Researcher: What surface does the binder cover on this target, a blue (type 1) copper domain-containing protein from an Acidobacteriota bacterium? The starting binder is a minibinder of 92 residues.

Target, possibly one domain of the protein: MKGPRAVAVAVSVLALTAGAHTLDAGGKDRDSTPSHIVVAFGAGLNTAQPGNTPNHHIIPQEFTVRITHAKKLDGTVVVVPATVNFIVSGFHWPWVYNNGVTLEEVQSHVPAAGLFVNYNVDVFAKGVDPGTPPTFANAGVNPSGVMNRTDSFGFSMPGTYLVICNVRGHFIDGMYAWIHVVDEDDN

Starting binder: MSLIEKGMEKVEEILKGKSLKEILSEETGDALFEALKEFLLESGDPDDLEMLVYNIQKNGLSAFSKFNEKEKKKIYNFIAEKAYEVIEELSK

Computed backbone of the complex, before any changes:
């Protein structure tokens, strides 16, 4: 057995450049990390003729959202989930896996045929089943005549969550993304 | 009538009254291929054809009422196969 190397390292560089931020330091500027985001799930361009690039994209394909905290009227502090709102345009089905499920794990379980991936291990949440009849809550403009809706997910625990389109061919085409959830109080 | 409803009616019309052997035949497969191709050409989006196949699987057709679940699965797979053949054909 080999001893581990000291891992080491480190160091930060201090620092030095942080001085101005320290002087202003009541808190960090959080403008670049939203608590709520809107994400395209099946971008609005439809290149529908065969031979064109399919609209099998999540845009952005990797992004960060942050958990925030709020004070209730009685003084208690509660977690406000980070929120991701997918605008689902077309025949797609978001499946969000829990932290720890990797893309490679899901890829290794894609069935040889059929319409869906359907890897039902450690799923955090699923979007609206695209075969569900429209309701007021899931209705929207249907650019291809069938589906256009918003699927929303709240995250109360930091981590990295893989989301895929469960439609088998779309996943194989690269329709997946990574959701990095951080806590504003990452102290 | 929605495009999906039109597509489901067309597939129903092709399959109704047929035995399992007739449904899985080359003749029926050719009829399905042409109907699914017409659907895709009208829709313009291959994903709508996948959605049609899913609606057939999820909601069924009256033509399937006489078949057990194992037989229905064969029919669903056959329809999906023809749909993907159409997608492949039109992507050339």
């Amino acid at each position: 057995m080999k001893g581990p190397r000291a891992v080491a390292v480190a160091v930060s560089v201090l620092a030095l450049t942080a001085g101005a931020h320290t002087l202003d330091a009541g808190g960090k500027d959080r403008d670049s990390t939203p608590s709520h985001i809107v994400v395209a799930f099946g971008a609005g361009l439809n290149t529908a003729q065969p031979g064109n690039t399919p609209n099998h994209h999540i845009i952005p394909q990797e992004f960060t959202v942050r958990i925030t905290h709020a004070k209730k009227l009685d003084g208690t502090v509660v977690v406000v989930p980070a929120t991701v709102n997918f605008i689902v345009s077309g025949f797609h089905w978001p499946w969000v896996y829990n932290n720890g499920v990797t893309l490679e794990e899901v890829q290794s379980h894609v069935p040889a045929a059929g319409l869906f991936v359907n890897y039902n291990v450690d799923v955090f949440a699923k979007g609206v089943d695209p075969g569900t009849p429209p309701t007021f809550a899931n209705a929207g403009v249907n650019p291809s005549g069938v589906m256009n809706r918003t699927d929303s997910f709240g995250f109360s625990m930091p981590g990295t969550y893989l989301v895929i389109c469960n439609v088998r061919g779309h996943f194989i085409d690269g329709m997946y993304a990574w959701i990095h959830v951080v806590d504003e109080d990452d102290n | 009538m929605s495009l999906i409803e039109k597509g489901m009616e067309k597939v129903e019309e092709i399959l109704k009254g047929k035995s399992l052997k007739e449904i899985l035949s080359e003749e029926t497969g050719d009829a399905l291929f042409e109907a699914l191709k017409e659907f895709l050409l009208e829709s313009g989006d291959p994903d709508d054809l996948e959605m049609l196949v899913y609606n057939i699987q999820k909601n069924g057709l009256s033509a399937f009422s006489k078949f057990n679940e194992k037989e229905k699965k064969k029919i669903y797979n056959f329809i999906a196969e023809k749909a993907y053949e159409v997608i492949e054909e039109l992507s050339k």

Modeller: It covers mostly loops, where the target's Phe91, Leu115 and Phe116 offer a hydrophobic patch, with His56, His170 and Asp129 as polar neighbours. The binder meets them chiefly with its fourth helix. All the structures and binding outcomes here are computed predictions, not measurements. Each step is compared with the incumbent, the best design up to that point.

Researcher: The first substitution is Y84V, in the binder's fifth helix, where Tyr84 only grazes the target's Leu115. What happens?

Modeller: Predicted affinity falls. Val84 makes no lasting contact with the target, and the binder's Asp45 loses its packing against the target's Asn46. The short valine probably cannot reach across the gap, though so faint an original contact explains little.

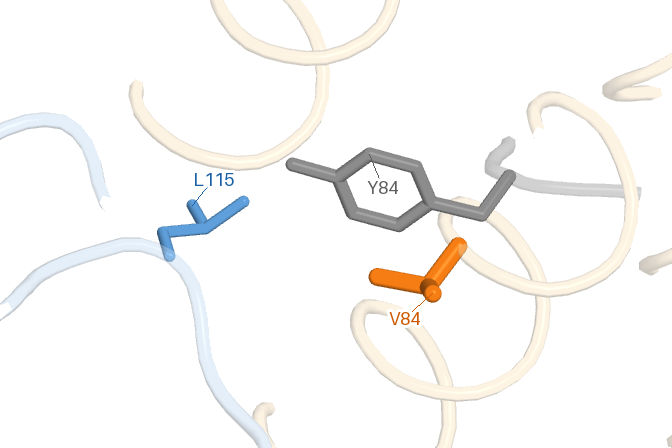
Y84V beside the target's Leu115, with the old side chain in gray, the new one in orange and target residues in blue. These views use one predicted model apiece and draw its polar contacts as dashes; the text goes by what most predictions agree on, which may be fewer bonds.

Researcher: What about G44T? Gly44 sits in a binder loop and brushes the target's Ala48.

Modeller: Predicted affinity is essentially unchanged, so the starting design stays. Thr44 brushes Ala48 just as lightly, and the binder's Asp45 again leaves the target's Asn46. This peripheral position seems to have room for a side chain but little use for it.

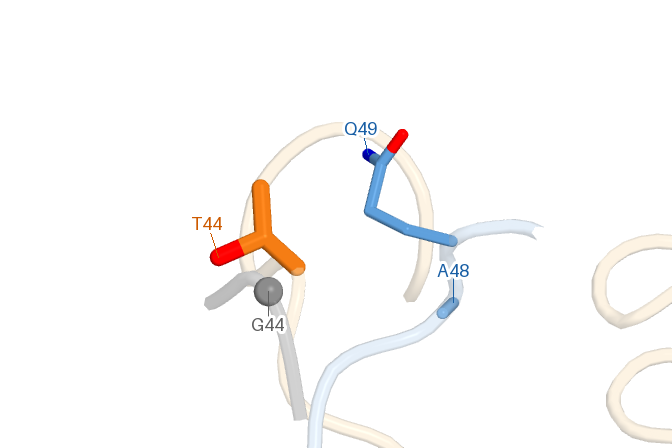
G44T with the target's Ala48 and Gln49.

Researcher: Y54I is in the fourth helix. Tyr54 lies against the target's Phe91, Leu115, Phe116, Asp129, Pro130 and Gly131, and hydrogen bonds to Asp129.

Modeller: That variant is a poorer predicted binder. It adopts a different pose, in which Ile54 has no stable contact with the target. Isoleucine is hydrophobic, but it lacks the ring's broad face and has no donor for Asp129, which may be why the original arrangement is lost.

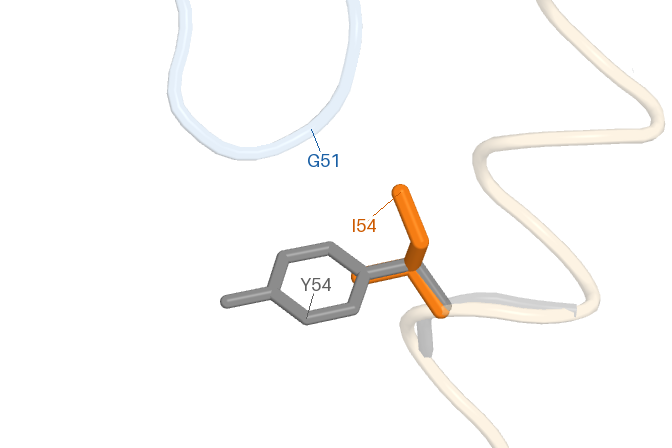
Y54I, with the old binder laid onto the new pose and the target's Gly51 drawn.

Researcher: In the same helix, Asp47 hydrogen bonds to the target's His56 and His170. How does D47K fare?

Modeller: It is predicted to bind far more weakly. No reliable bound arrangement emerges, so there are no new contacts to describe. Lysine reverses the charge and cannot accept hydrogen bonds as a carboxylate does, and either change could matter beside these histidines.

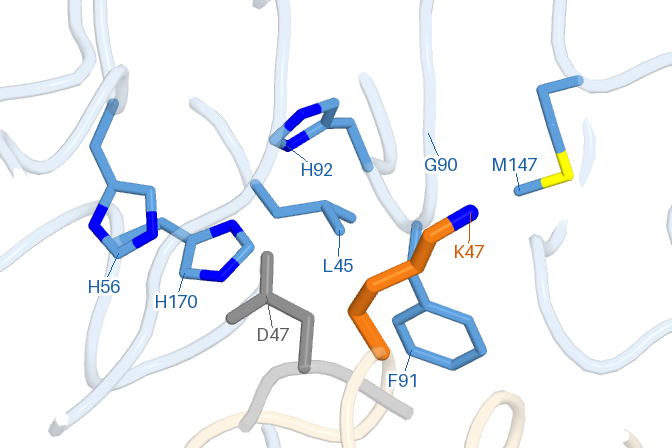
D47K among target residues including His56, Phe91 and His170.

Researcher: And D47L, replacing that same histidine-bonded aspartate with an uncharged side chain?

Modeller: Predicted affinity falls sharply, again without a credible pose. Leucine is close to aspartate in shape, so the trouble with lysine was probably not just its length or positive charge. The position appears to need the polar carboxylate.

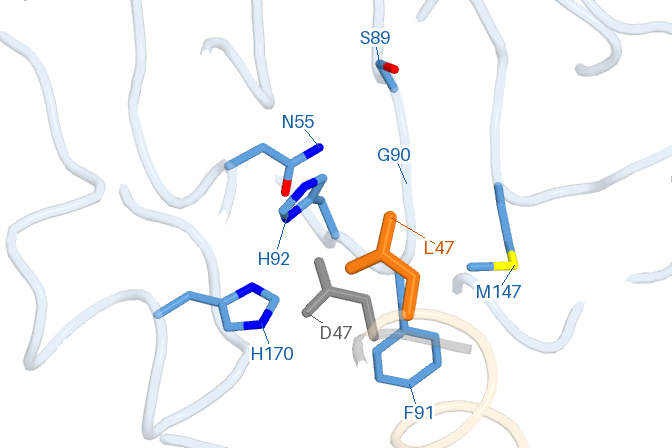
D47L near the target's Gly90, Phe91, Met147 and His170.

Researcher: Y54W changes the tyrosine that covers the target's hydrophobic patch and bonds to its Asp129. What is the result?

Modeller: This is a better predicted binder, and it becomes the incumbent. Trp54 rests on the target's Phe91, Leu115 and Phe116 and keeps a hydrogen bond to Asp129, though not the contacts with Pro130 and Gly131. The indole plausibly suits the site by combining a wide ring with an NH donor.

The rest of the interface adjusts too. The binder's Asp47 gives up both histidines to pack against the target's Phe91 and bond to its backbone. The binder's Ala80 meets the target's Gly114, while Asp45 leaves the target's Asn46. The gain may therefore extend beyond the ring itself.

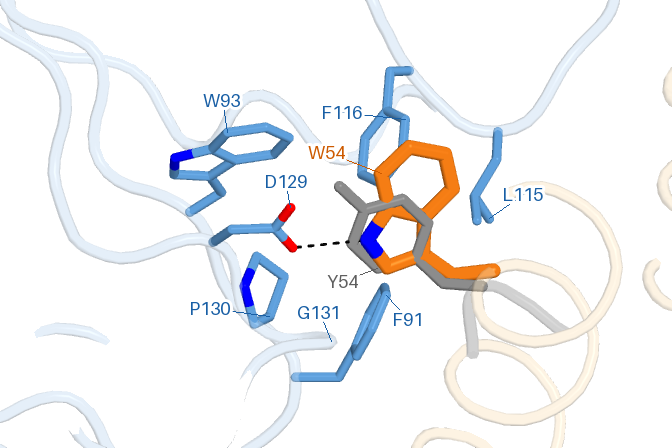
Y54W with target residues including Phe91, Leu115, Phe116 and Asp129.

Researcher: One helical turn along, the binder's Lys58 forms a salt bridge with the target's Asp129. What does K58E do?

Modeller: It makes a much poorer predicted binder, with no dependable pose. Glutamate would put a negative charge next to Asp129, likely turning attraction into repulsion.

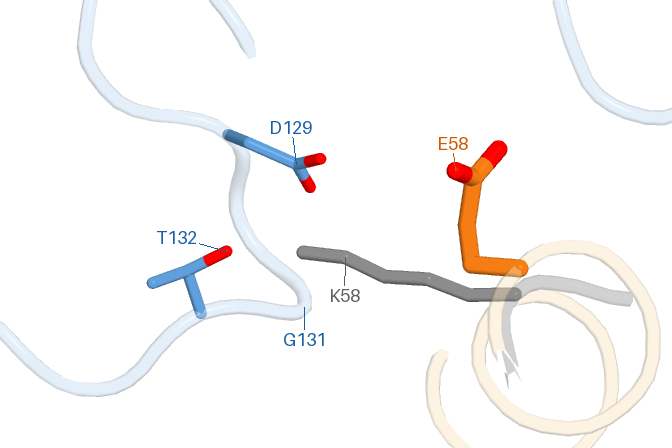
K58E laid onto the earlier design's pose, beside the target's Asp129, Gly131 and Thr132.

Researcher: Next is E50Y, also in the fourth helix. Glu50 packs against the target's Phe91, Leu115 and His170, and hydrogen bonds to His170.

Modeller: Predicted affinity rises, and the incumbent now carries E50Y+Y54W. Tyr50 lies against Phe91 and His170 and preserves the bond to the histidine. An aromatic ring with a polar tip probably fits these partly hydrophobic surroundings better than a charged group does.

Elsewhere, the binder's Met51 and Trp54 reach the target's Gly131, and its Asn77 reaches the target's Gly114. The Lys58 salt bridge disappears, so that pairing is evidently dispensable here.

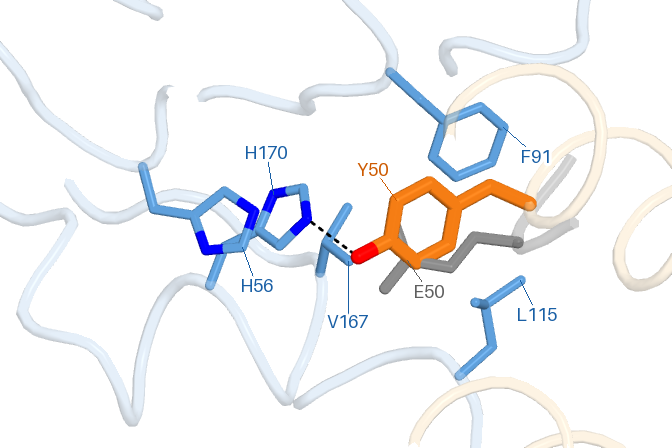
E50Y with the target's His56, Phe91, Leu115, Val167 and His170.

Researcher: In the fifth helix, Ala80 sits against the target's Gly114 and Leu115. How about A80V?

Modeller: The variant is predicted to bind more weakly. Val80 touches the same residues, but the binder's Asn77, Glu81 and Asp47 lose contact with the target's Gly114, Ala113 and Met147, respectively. The extra bulk may hold the helix away from a loop that alanine lets it approach closely.

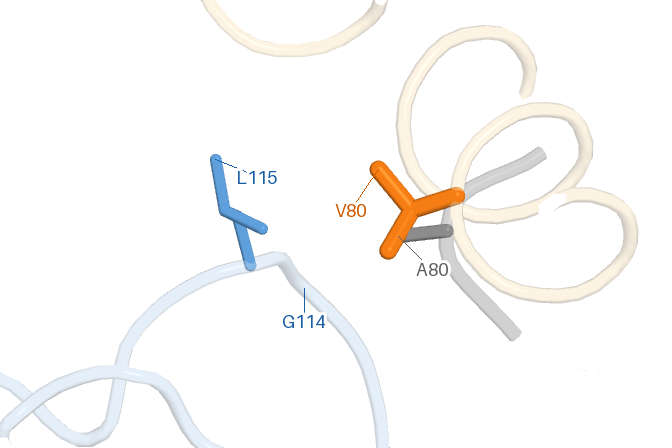
A80V against the target's Gly114 and Leu115.

Researcher: W54Y restores the original residue, now alongside Tyr50. Trp54 touches the target's Phe91, Leu115, Phe116, Asp129 and Gly131, with a hydrogen bond to Asp129.

Modeller: Predicted affinity stays about level, and the incumbent keeps tryptophan. Tyr54 makes those same contacts and adds the target's Pro130, while the binder's Lys58 bonds to the backbone of Gly131. Against that, the binder's Pro46 leaves the target's Ala48, and Met51 leaves Gly131 and Met147. Tryptophan's earlier advantage seems to depend on its neighbours, since either ring serves with Tyr50 present.

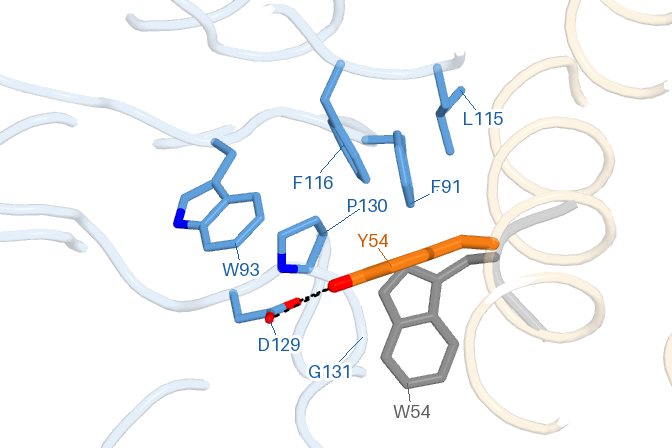
W54Y with target residues including Phe91, Leu115, Asp129 and Pro130.

Researcher: The binder's Met51 packs against the target's Phe91, Gly131 and Met147. What follows from M51Q?

Modeller: There is a large fall in predicted affinity, and the binder finds no convincing placement. Glutamine has a similar length, but its amide is costly to bury without hydrogen-bond partners. That suggests methionine's nonpolar character matters beside Phe91.

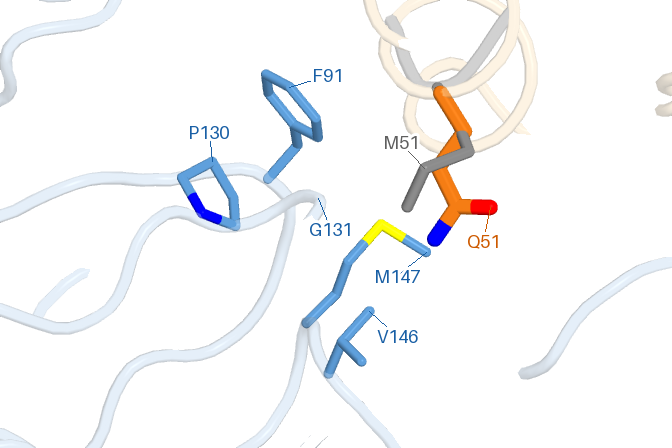
M51Q laid onto the earlier design's pose, near the target's Phe91, Gly131 and Met147.

Researcher: V53I adds a single carbon to a fourth-helix residue that just skims the target's Leu115.

Modeller: It is predicted to bind much more weakly, and no trustworthy pose remains. The contacts do not explain so large an effect. Crowding at the interface or within the binder is only a guess.

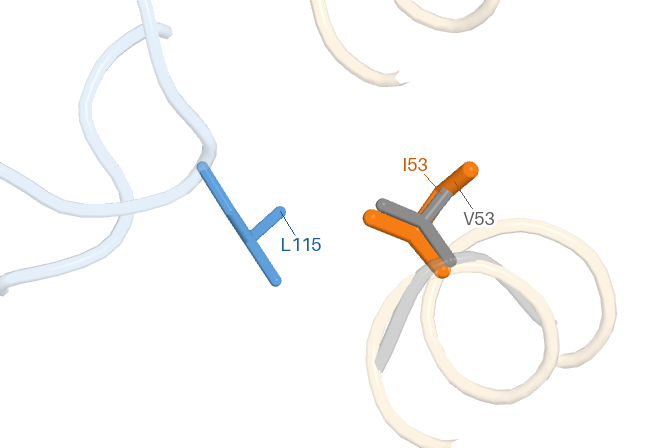
V53I laid onto the earlier design's pose, next to the target's Leu115.

Researcher: Asn55, in that helix too, has no consistent contact with the target. What does N55L give?

Modeller: A design predicted to bind more tightly, so the incumbent becomes E50Y+Y54W+N55L. Leu55 itself only grazes the target's Gly131. The binder's Tyr50 now meets the target's Val167, and Lys58 regains its salt bridge with Asp129. Meanwhile the binder's Asp47 and Met51 leave the target's Met147, and Trp54 leaves Gly131. The benefit may be indirect, as leucine favors a helix more than asparagine does and could steady the residues that do the binding.

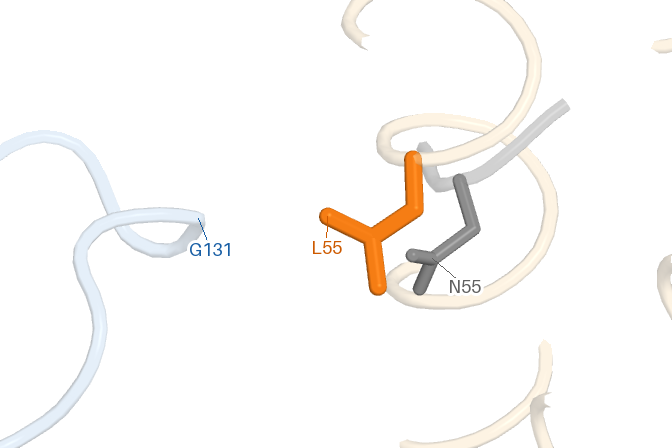
N55L beside the target's Gly131.

Researcher: Y50F removes the hydroxyl from Tyr50, which touches the target's Phe91, Leu115, Val167 and His170 and hydrogen bonds to His170.

Modeller: Predicted affinity falls steeply. The pose shifts, and Phe50 retains only Phe91 and Leu115, while the binder's Met51 loses the target's Gly131. Both glutamate and tyrosine could bond to His170, so that bond probably helps to position the helix in a way the ring alone cannot.

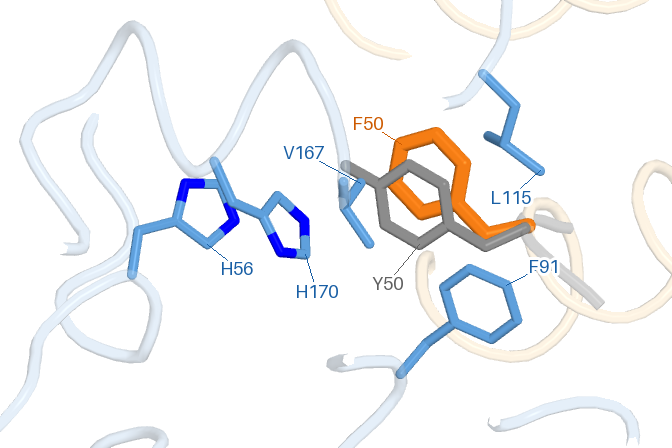
Y50F with the target's His56, Phe91, Leu115, Val167 and His170.

Researcher: What of D48Y? The binder's Asp48, in the fourth helix, makes only glancing contact with the target's Ser144.

Modeller: The result is a far poorer predicted binder that has no well-defined pose. A large ring might crowd the Ser144 loop, or the aspartate might stabilize the start of its own helix. Its slight contact cannot settle the question.

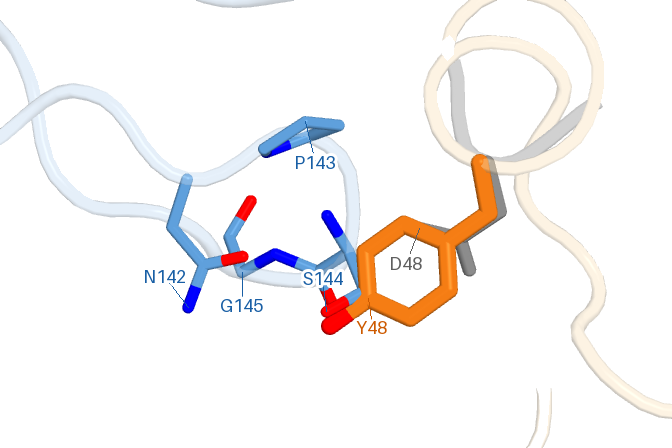
D48Y laid onto the earlier design's pose, by the target's Asn142, Pro143, Ser144 and Gly145.

Researcher: Now Y84W. In the incumbent, Tyr84 packs against the target's Leu115 and Gly169 and hydrogen bonds to the backbone of Leu115, Arg168 and Gly169.

Modeller: That variant is predicted to bind far more weakly. Trp84 still lies against Leu115 and Gly169, but the backbone bonds are gone. Tyrosine's hydroxyl can both donate and accept, whereas the indole NH only donates and sits elsewhere on a bulkier ring, a likely mismatch here.

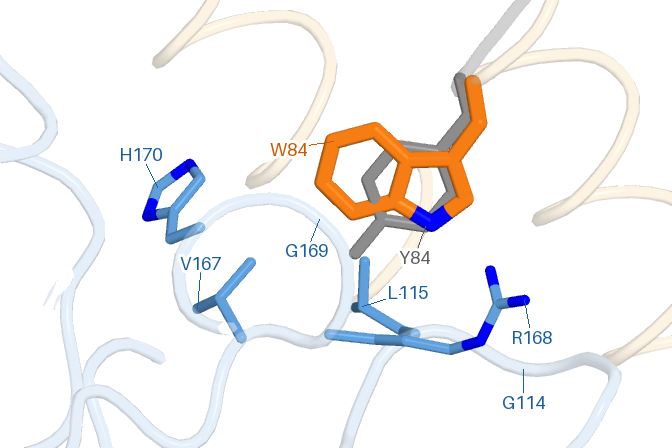
Y84W with target residues including Leu115, Arg168 and Gly169.

Researcher: And Y84L, in place of the same tyrosine with its packing and backbone bonds?

Modeller: Predicted affinity falls, though less than with tryptophan. Leu84 merely brushes the target's Arg168. The binder's Val53 gains packing on the target's Leu115, but Met51 and Asn77 lose the target's Gly131 and Gly114. Taken with valine and tryptophan, this suggests the site prefers tyrosine's reach and hydroxyl to hydrophobic bulk alone.

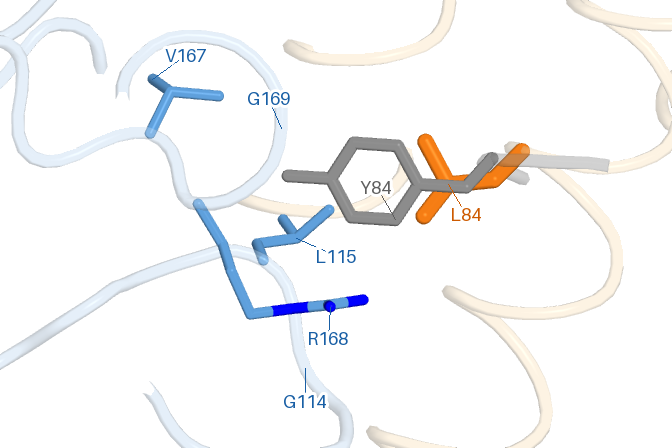
Y84L with target residues including Leu115, Arg168 and Gly169.

Researcher: How does D47R fare? Asp47 now packs against the target's Gly90 and Phe91 and bonds to the backbone of Phe91.

Modeller: It is a much poorer predicted binder, without a reliable pose. Arginine is long, positive and unable to accept a hydrogen bond through its side chain. As with lysine and leucine, the likely problem is losing a compact acceptor.

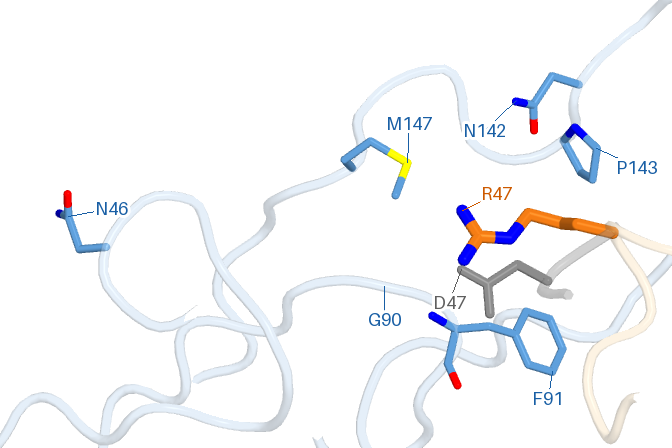
D47R near target residues including Gly90, Phe91 and Met147.

Researcher: Which design is the best overall?

Modeller: The one carrying E50Y+Y54W+N55L. It is predicted to bind far more tightly than the starting design, and its interface is modelled with confidence.

Final binder: MSLIEKGMEKVEEILKGKSLKEILSEETGDALFEALKEFLLESGDPDDLYMLVWLIQKNGLSAFSKFNEKEKKKIYNFIAEKAYEVIEELSK

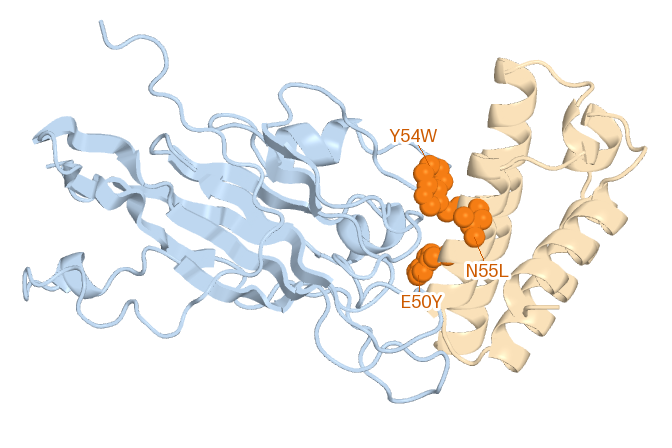
The whole final complex, with the target in pale blue, the binder in pale orange and the side chains that differ from the start as orange spheres.

Researcher: So what does this target want from a binder?

Modeller: The predictions favor a helix that covers the target's Phe91 and Leu115 with aromatic rings able to hydrogen bond. That means tyrosine at binder position 50, bonding to the target's His170, and tryptophan or tyrosine at 54, bonding to its Asp129. Around them, they favor aspartate at 47, nonpolar methionine at 51, leucine at 55 and lysine at 58. On the binder's adjacent helix, they favor a small alanine at 80, against the target's Gly114, and tyrosine at 84, reaching the target's backbone.

They disfavor removing the rings' hydrogen-bonding groups, putting a positive or hydrophobic side chain at 47 or an amide at 51, and facing the target's Asp129 with a negative charge. They also disfavor added bulk at 48, 53 and 80, even where the existing contact looks slight.